Interviewer: The target is ribonuclease P protein component 4 from Cuniculiplasma: MKPNKNETRNVALKRIDYLYNLMNSESVVPKSEIVKQIEKLSVRFDITLSKNIKRSYCKNCKYPYEHNYRLRIKKGKVLVTCLNCNNIRRFDISH

The starting nanobody, our first reference, is: DVQLVESGGGLVQPGGSLRLSCAASESIAGIFLLAWYRQGPGEQRELVAVISTSGTANYADSVKGRFTISRDNAKNMVYLLMSNLRPEDTAVYYCNRIVDAPWGQGTQVTVSS

Computed backbone of the complex, before any changes:
Amino acid sequence: MKPNKNETRNVALKRIDYLYNLMNSESVVPKSEIVKQIEKLSVRFDITLSKNIKRSYCKNCKYPYEHNYRLRIKKGKVLVTCLNCNNIRRFDISH
Amino acid sequence: DVQLVESGGGLVQPGGSLRLSCAASESIAGIFLLAWYRQGPGEQRELVAVISTSGTANYADSVKGRFTISRDNAKNMVYLLMSNLRPEDTAVYYCNRIVDAPWGQGTQVTVSS
Repeated sequence: MKPNKNETRNVALKRIDYLYNLMNSESVVPKSEIVKQIEKLSVRFDITLSKNIKRSYCKNCKYPYEHNYRLRIKKGKVLVTCLNCNNIRRFDISH
Repeated sequence: DVQLVESGGGLVQPGGSLRLSCAASESIAGIFLLAWYRQGPGEQRELVAVISTSGTANYADSVKGRFTISRDNAKNMVYLLMSNLRPEDTAVYYCNRIVDAPWGQGTQVTVSS
């Protein structure tokens, strides 16, 4: 008996959820390594990451925001500055 | 998708206080940014306050010092404590994550003068 593609993809989805929860909790694993594993699973199994996951880390340096960012409201937009690499990400607010 | 239901609005006198609540249908522990918005009569919806997973918050200039956003991940709740309310705070208030989530019904806050 061999696992079908949907079964292995479902296992990958559960592992992504596990890793995401680990990223948001106390962990002995470096957080950047957790992000890299999430991205590898996403690519390997053709899984679109949720907006929650994609927005929890800096896309420039792949480091989780955690406490290492500055948060501002300017002209109705939320600006997040990554303090690890100084990249600024704007979150546009739809009307 | 997470659904967010606003409550706690009402009629209040100028200078009064209200606490708005936002109940989530799923865990909010992993939602990086949660926010309160408001829309006054004939106005566009505007961002009022934002809070991150770490509890870092920021506010629109019009409400700084009067409003406090908070989140309780254990209860899946977001709150907006509004103090020293003014007639211009009259609006329907909405809670949402920052991008592309469906809007709820909102909760009406009316500051009578």

Numbering runs sequentially along each chain. How does it sit?

Designer: Its CDR2 lies along target Y69, L71 and I73. CDR1 reaches target Y65, V80 and F91, CDR3 meets K51, N52 and R55, and the framework covers I93. Every structure and outcome here is a model's prediction, with no binding measured.

Interviewer: Binder S52 rests against target Y69 and hydrogen-bonds to it. What does S52V do?

Designer: This variant is expected to be a weaker binder. No reliable pose emerges, possibly because valine lacks the hydroxyl for that bond.

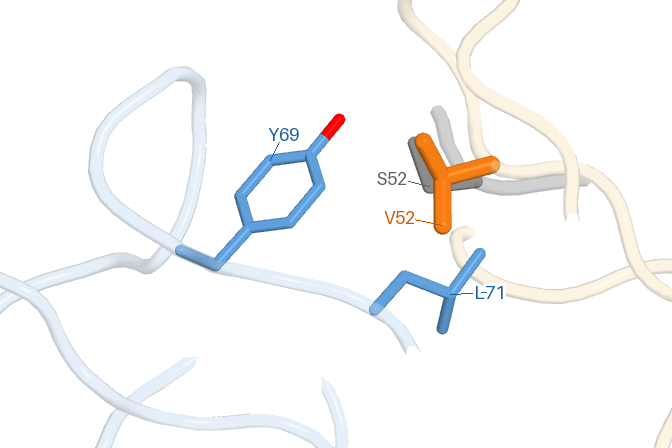
S52V near target Y69 and L71, with the old side chain gray, the new one orange and target residues blue. In every panel, a dashed line is a polar contact in that particular model; only those that persist from model to model count as bonds in the text.

Interviewer: And F32L/N58T? Binder F32 contacts target Y65, Y69 and V80, while N58 bonds to L71's backbone.

Designer: We expect a weaker binder, and its placement is uncertain. Losing the aromatic ring or the amide could be responsible.

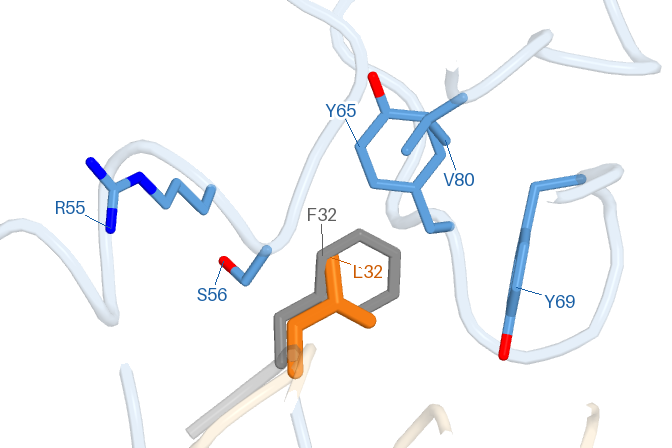
F32L with target Y65, Y69 and V80.

Interviewer: Binder Y59 only grazes target I73. How does Y59L fare?

Designer: Predicted binding is about the same, so the reference stays. Leucine also just brushes I73, suggesting a peripheral position.

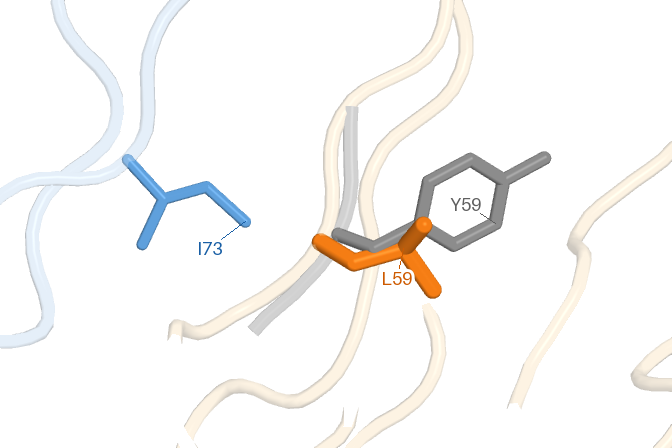
Y59L beside target I73.

Interviewer: What about T56I/N58D? Binder T56 lies against target Y69 and L71, and N58 has that backbone bond.

Designer: It is expected to be a stronger binder and becomes the reference. I56 keeps both partners, while D58 meets target R72 and bonds to I73's backbone. Isoleucine plausibly suits the greasy surface and aspartate the nearby positive charge, but their contributions can't be separated.

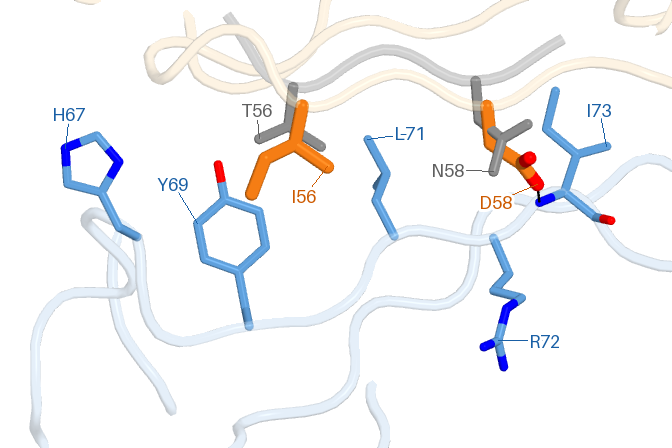
T56I/N58D with target Y69, L71, R72 and I73.

Interviewer: Next is V50A/S54F. Binder V50 contacts target L71, I73 and V78; S54 touches H67 and bonds to Y69 and E66's backbone.

Designer: A weaker binder is expected. A50 hardly reaches its partners, F54 keeps its neighbors without the hydrogen bonds, and binder L33 and I56 lose target L71. Either mutation might loosen the fit.

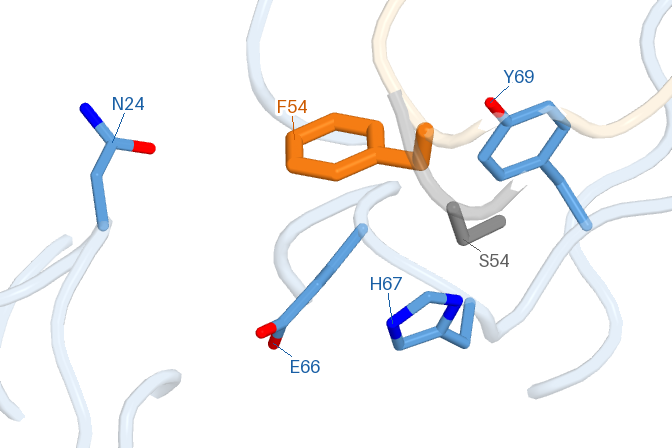
S54F with target E66, H67 and Y69.

Interviewer: S54G/D100N changes that serine along with binder D100, which forms a salt bridge with target K51. What happens?

Designer: Expected binding is essentially unchanged, and we keep the reference. G54 makes little contact and N100 merely skims target S94, so the serine's bonds and the salt bridge both seem dispensable.

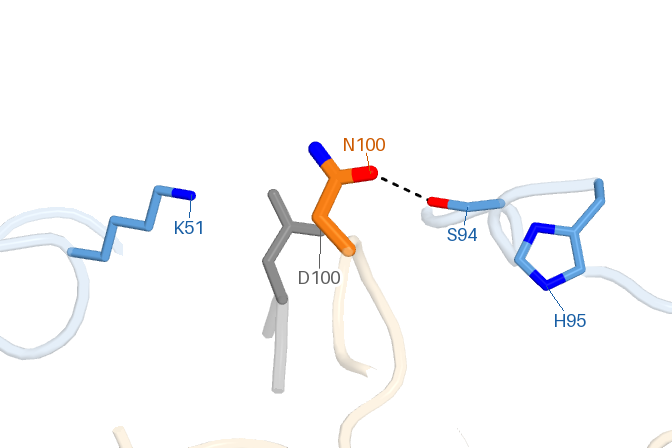
D100N with target K51, S94 and H95.

Interviewer: F32D/D58H replaces the binder's ring against target Y65, Y69 and V80, and its aspartate beside R72. The result?

Designer: It is expected to be a much weaker binder, with no dependable pose. A charge among hydrophobic neighbors is probably costly, though histidine may contribute.

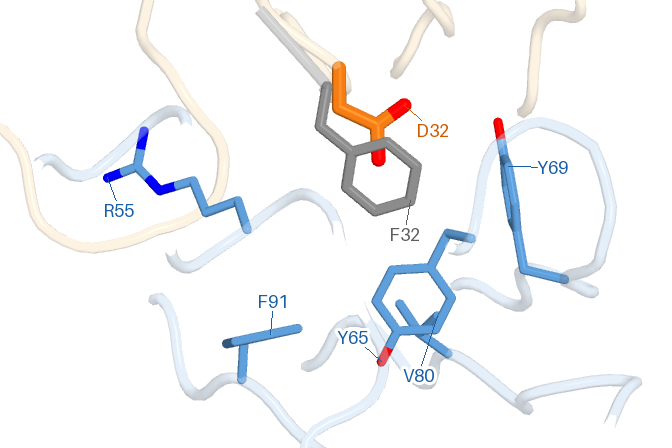
F32D with target Y65, Y69 and V80.

Interviewer: How about S54Q/A101N? Binder S54 sits by target E66, H67 and Y69, and A101 has no consistent partner.

Designer: The prediction is comparable to the reference, which stays. Q54 lies against E66 and H67 and still bonds to Y69, while N101 finds no lasting contact. Both positions appear tolerant.

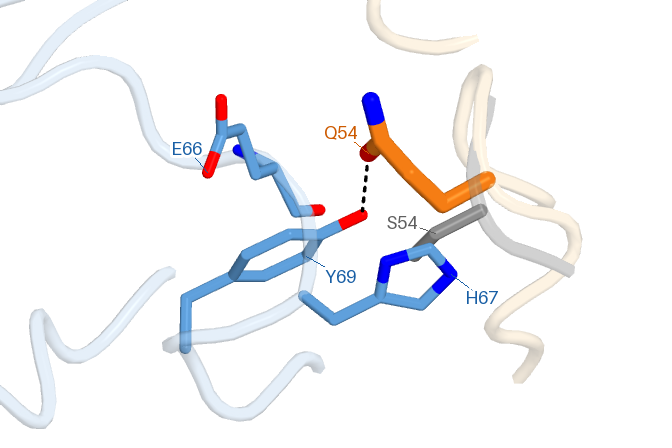
S54Q with target E66, H67 and Y69.

Interviewer: What does S52V do in this reference, where the serine still bonds to target Y69?

Designer: Again, we expect a weaker binder. Valine touches target Y69 and L71 without the bond, while binder F32 loses V80 and L33 loses L71. Extra greasy contact apparently can't replace the hydroxyl.

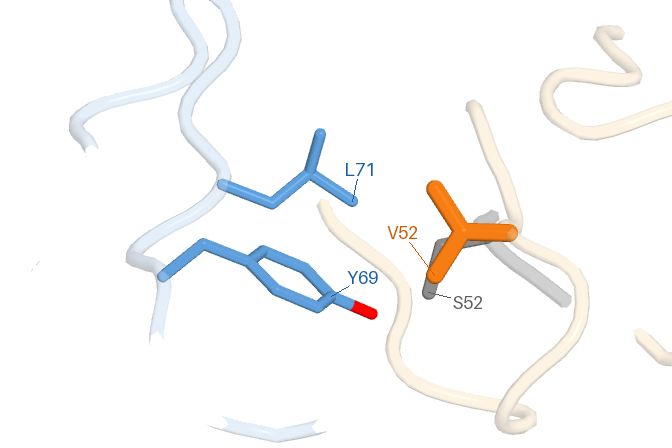
S52V beside target Y69 and L71.

Interviewer: Binder F32 and S52 both touch target Y69. And F32P/S52R?

Designer: A far weaker binder is expected, and the model can't place it convincingly. Proline may distort CDR1, or arginine may crowd the serine's site.

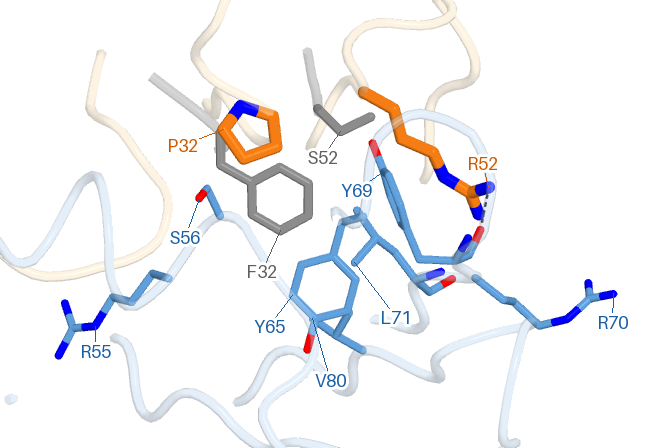
F32P/S52R with target Y65, Y69, L71 and V80.

Interviewer: S52F/V99E changes that serine and binder V99, now scarcely touching target R55. How does it compare?

Designer: It is expected to be a weaker binder. E99 gains a salt bridge to target R55, contact with F91 and hydrogen bonds to D92 and S94. F52 meets Y65 and Y69, but binder F32 trades Y69 and V80 for R55, and I56 loses L71. Disruption around position 52 may outweigh the gains.

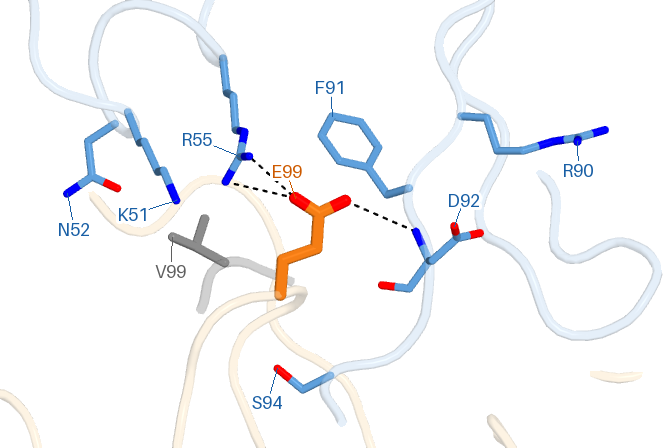
V99E with target R55, F91, D92 and S94.

Interviewer: What of V50E/Y59R? Binder V50 covers target L71, I73 and V78, with Y59 at the fringe.

Designer: We expect a much weaker binder, and no trustworthy pose appears. Burying glutamate on that hydrophobic patch is the likelier cause, though it isn't isolated.

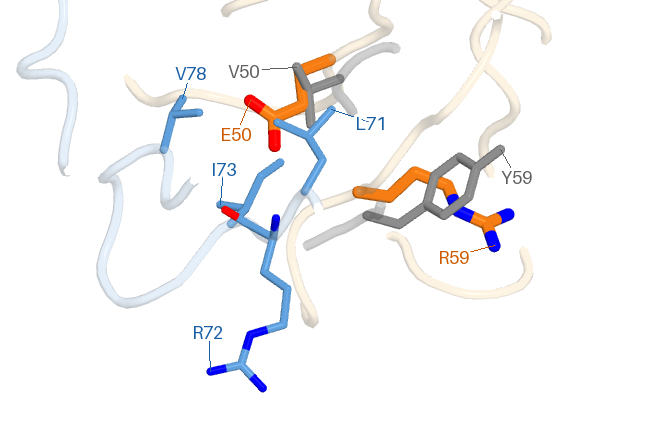
V50E/Y59R with target L71, R72, I73 and V78.

Interviewer: I56V/D100S alters the binder's contact with target Y69 and L71 and its salt bridge to K51. Any difference?

Designer: Hardly any in predicted binding, so the reference stands. V56 keeps both partners, S100 brushes target H95, and binder L47 picks up I93. A smaller hydrophobe seems sufficient at 56.

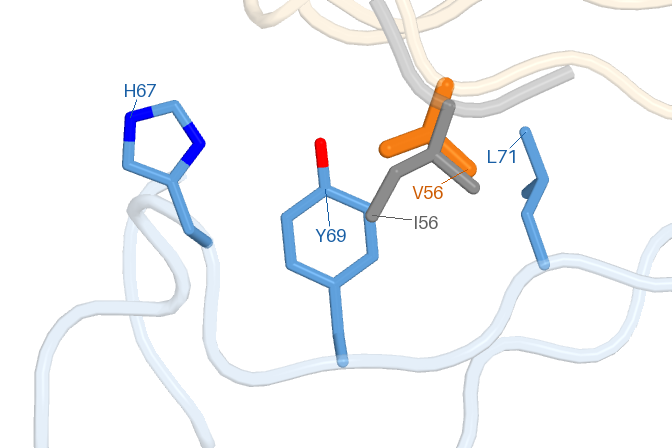
I56V with target H67, Y69 and L71.

Interviewer: And V99S alone, replacing the binder valine that grazes target R55?

Designer: This is expected to be a much stronger binder, and it is the new reference. S99 bonds through its backbone to target R55 and also bonds to D92's backbone. Binder F32 gains R55, and R45 gains I93. A small polar residue probably lets CDR3 settle against these polar groups.

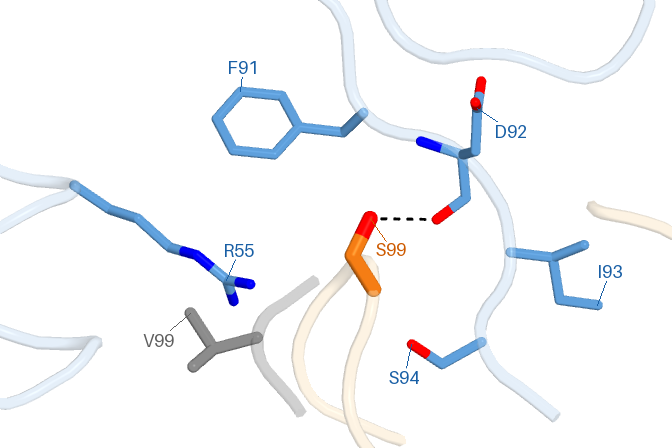
V99S with target R55 and D92, the old binder overlaid on the new pose.

Interviewer: Now L33W/N96R. Binder L33 contacts target L71 and F91, while N96 has no regular partner.

Designer: A stronger binder is expected, and both mutations carry forward. The pose shifts. W33 spans target L71, V80, F91 and I93 and bonds to R55's backbone, while R96 bonds to S94's backbone. Binder F32 leaves R55, Y69 and V80 for S56, and its backbone and G30's bond to N52. Tryptophan plausibly fills the hydrophobic surface better, but arginine may share the credit.

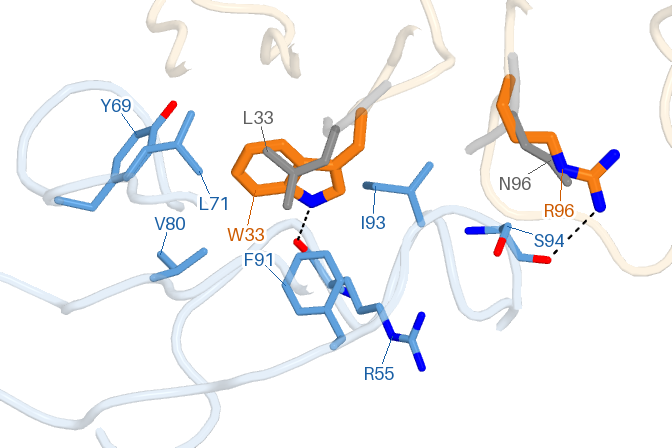
L33W/N96R with target R55, L71, V80, F91, I93 and S94.

Interviewer: Binder D58 now touches target L71 and R72 and bonds to I73's backbone. What about D58W?

Designer: That variant is expected to be a far weaker binder. W58 contacts L71 and I73 and bonds to L71's backbone, but leaves R72. Although binder S99 gains a bond to R55, W33 and A35 lose I93, and Y37 loses its bond to D92. The bulky ring may lever the binder out of position.

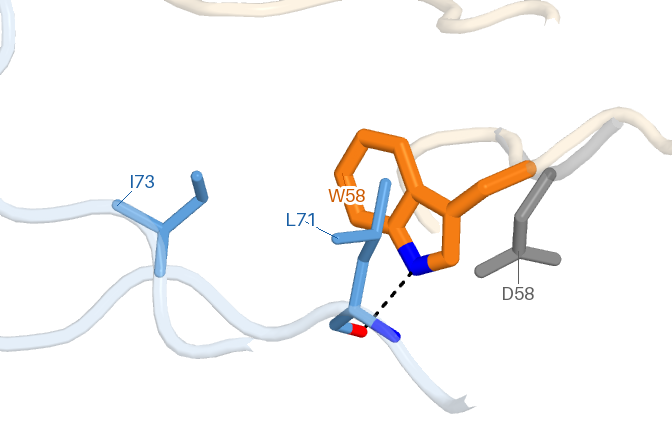
D58W with target L71 and I73, the old binder overlaid on the new pose.

Interviewer: And S52R/A57S? Binder S52 bonds to target Y69, and A57 skims L71.

Designer: We expect a much weaker binder. R52 bonds to the backbones of target Y65 and E66, while S57 has no stable contact. The pose moves: binder W33 gains Y65 but loses V80 and I93, and A35 loses I93 too. Arginine likely needs more room than the site offers.

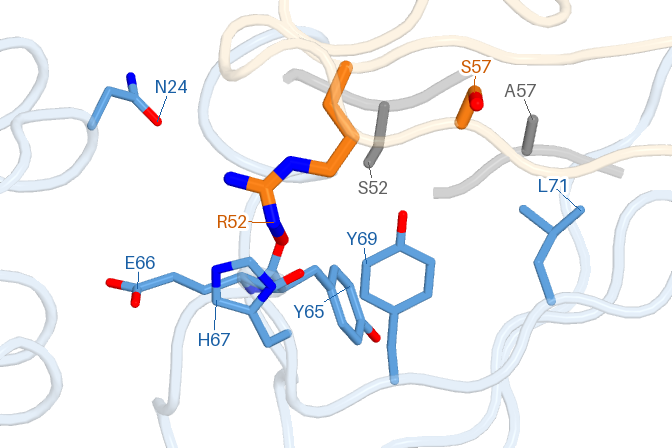
S52R/A57S with target Y65, E66, Y69 and L71.

Interviewer: What happens with G30V/F32Q? Binder G30's backbone bonds to target Y20 and N52; F32's bonds to N52, and its ring meets S56 and Y65.

Designer: A considerably weaker binder is expected. V30 hardly reaches its partners, Q32 turns to target R55, and binder W33 loses I93 and its R55 backbone bond. CDR1 may need glycine's flexibility, the ring, or both.

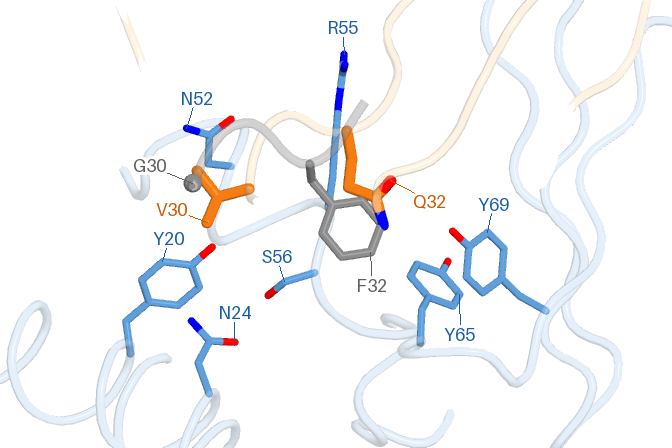
G30V/F32Q with target Y20, N52, R55, S56 and Y65.

Interviewer: Which design comes out best overall?

Designer: L33W/T56I/N58D/N96R/V99S, which has a confidently modelled interface and is expected to be a much stronger binder than the start. Its sequence is: DVQLVESGGGLVQPGGSLRLSCAASESIAGIFWLAWYRQGPGEQRELVAVISTSGIADYADSVKGRFTISRDNAKNMVYLLMSNLRPEDTAVYYCRRISDAPWGQGTQVTVSS

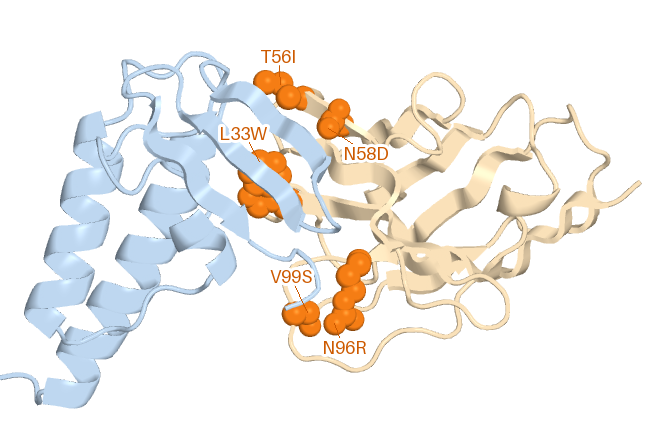
The final complex, target pale blue and binder pale orange, with side chains that differ from the start as orange spheres.

Interviewer: So what does this target want from a binder?

Designer: The predictions favor hydrophobic cover over target L71, I73, V78, V80, F91 and I93, supplied by binder W33 and V50, with isoleucine or valine at 56. Around that core they favor serine at 52 for target Y69, aspartate at 58 beside R72, and R96 reaching S94. Serine at 99 gives the clearest single gain, although its hydrogen bonds don't persist in the final pose. Binder positions 54, 59, 100 and 101 accept some variation.

The predictions argue against larger side chains at 52 and tryptophan at 58. On evidence from paired mutations only, they also discourage shrinking or charging V50 and replacing G30 or F32. New contacts seem to help little when they cost the binder its hold on the hydrophobic core.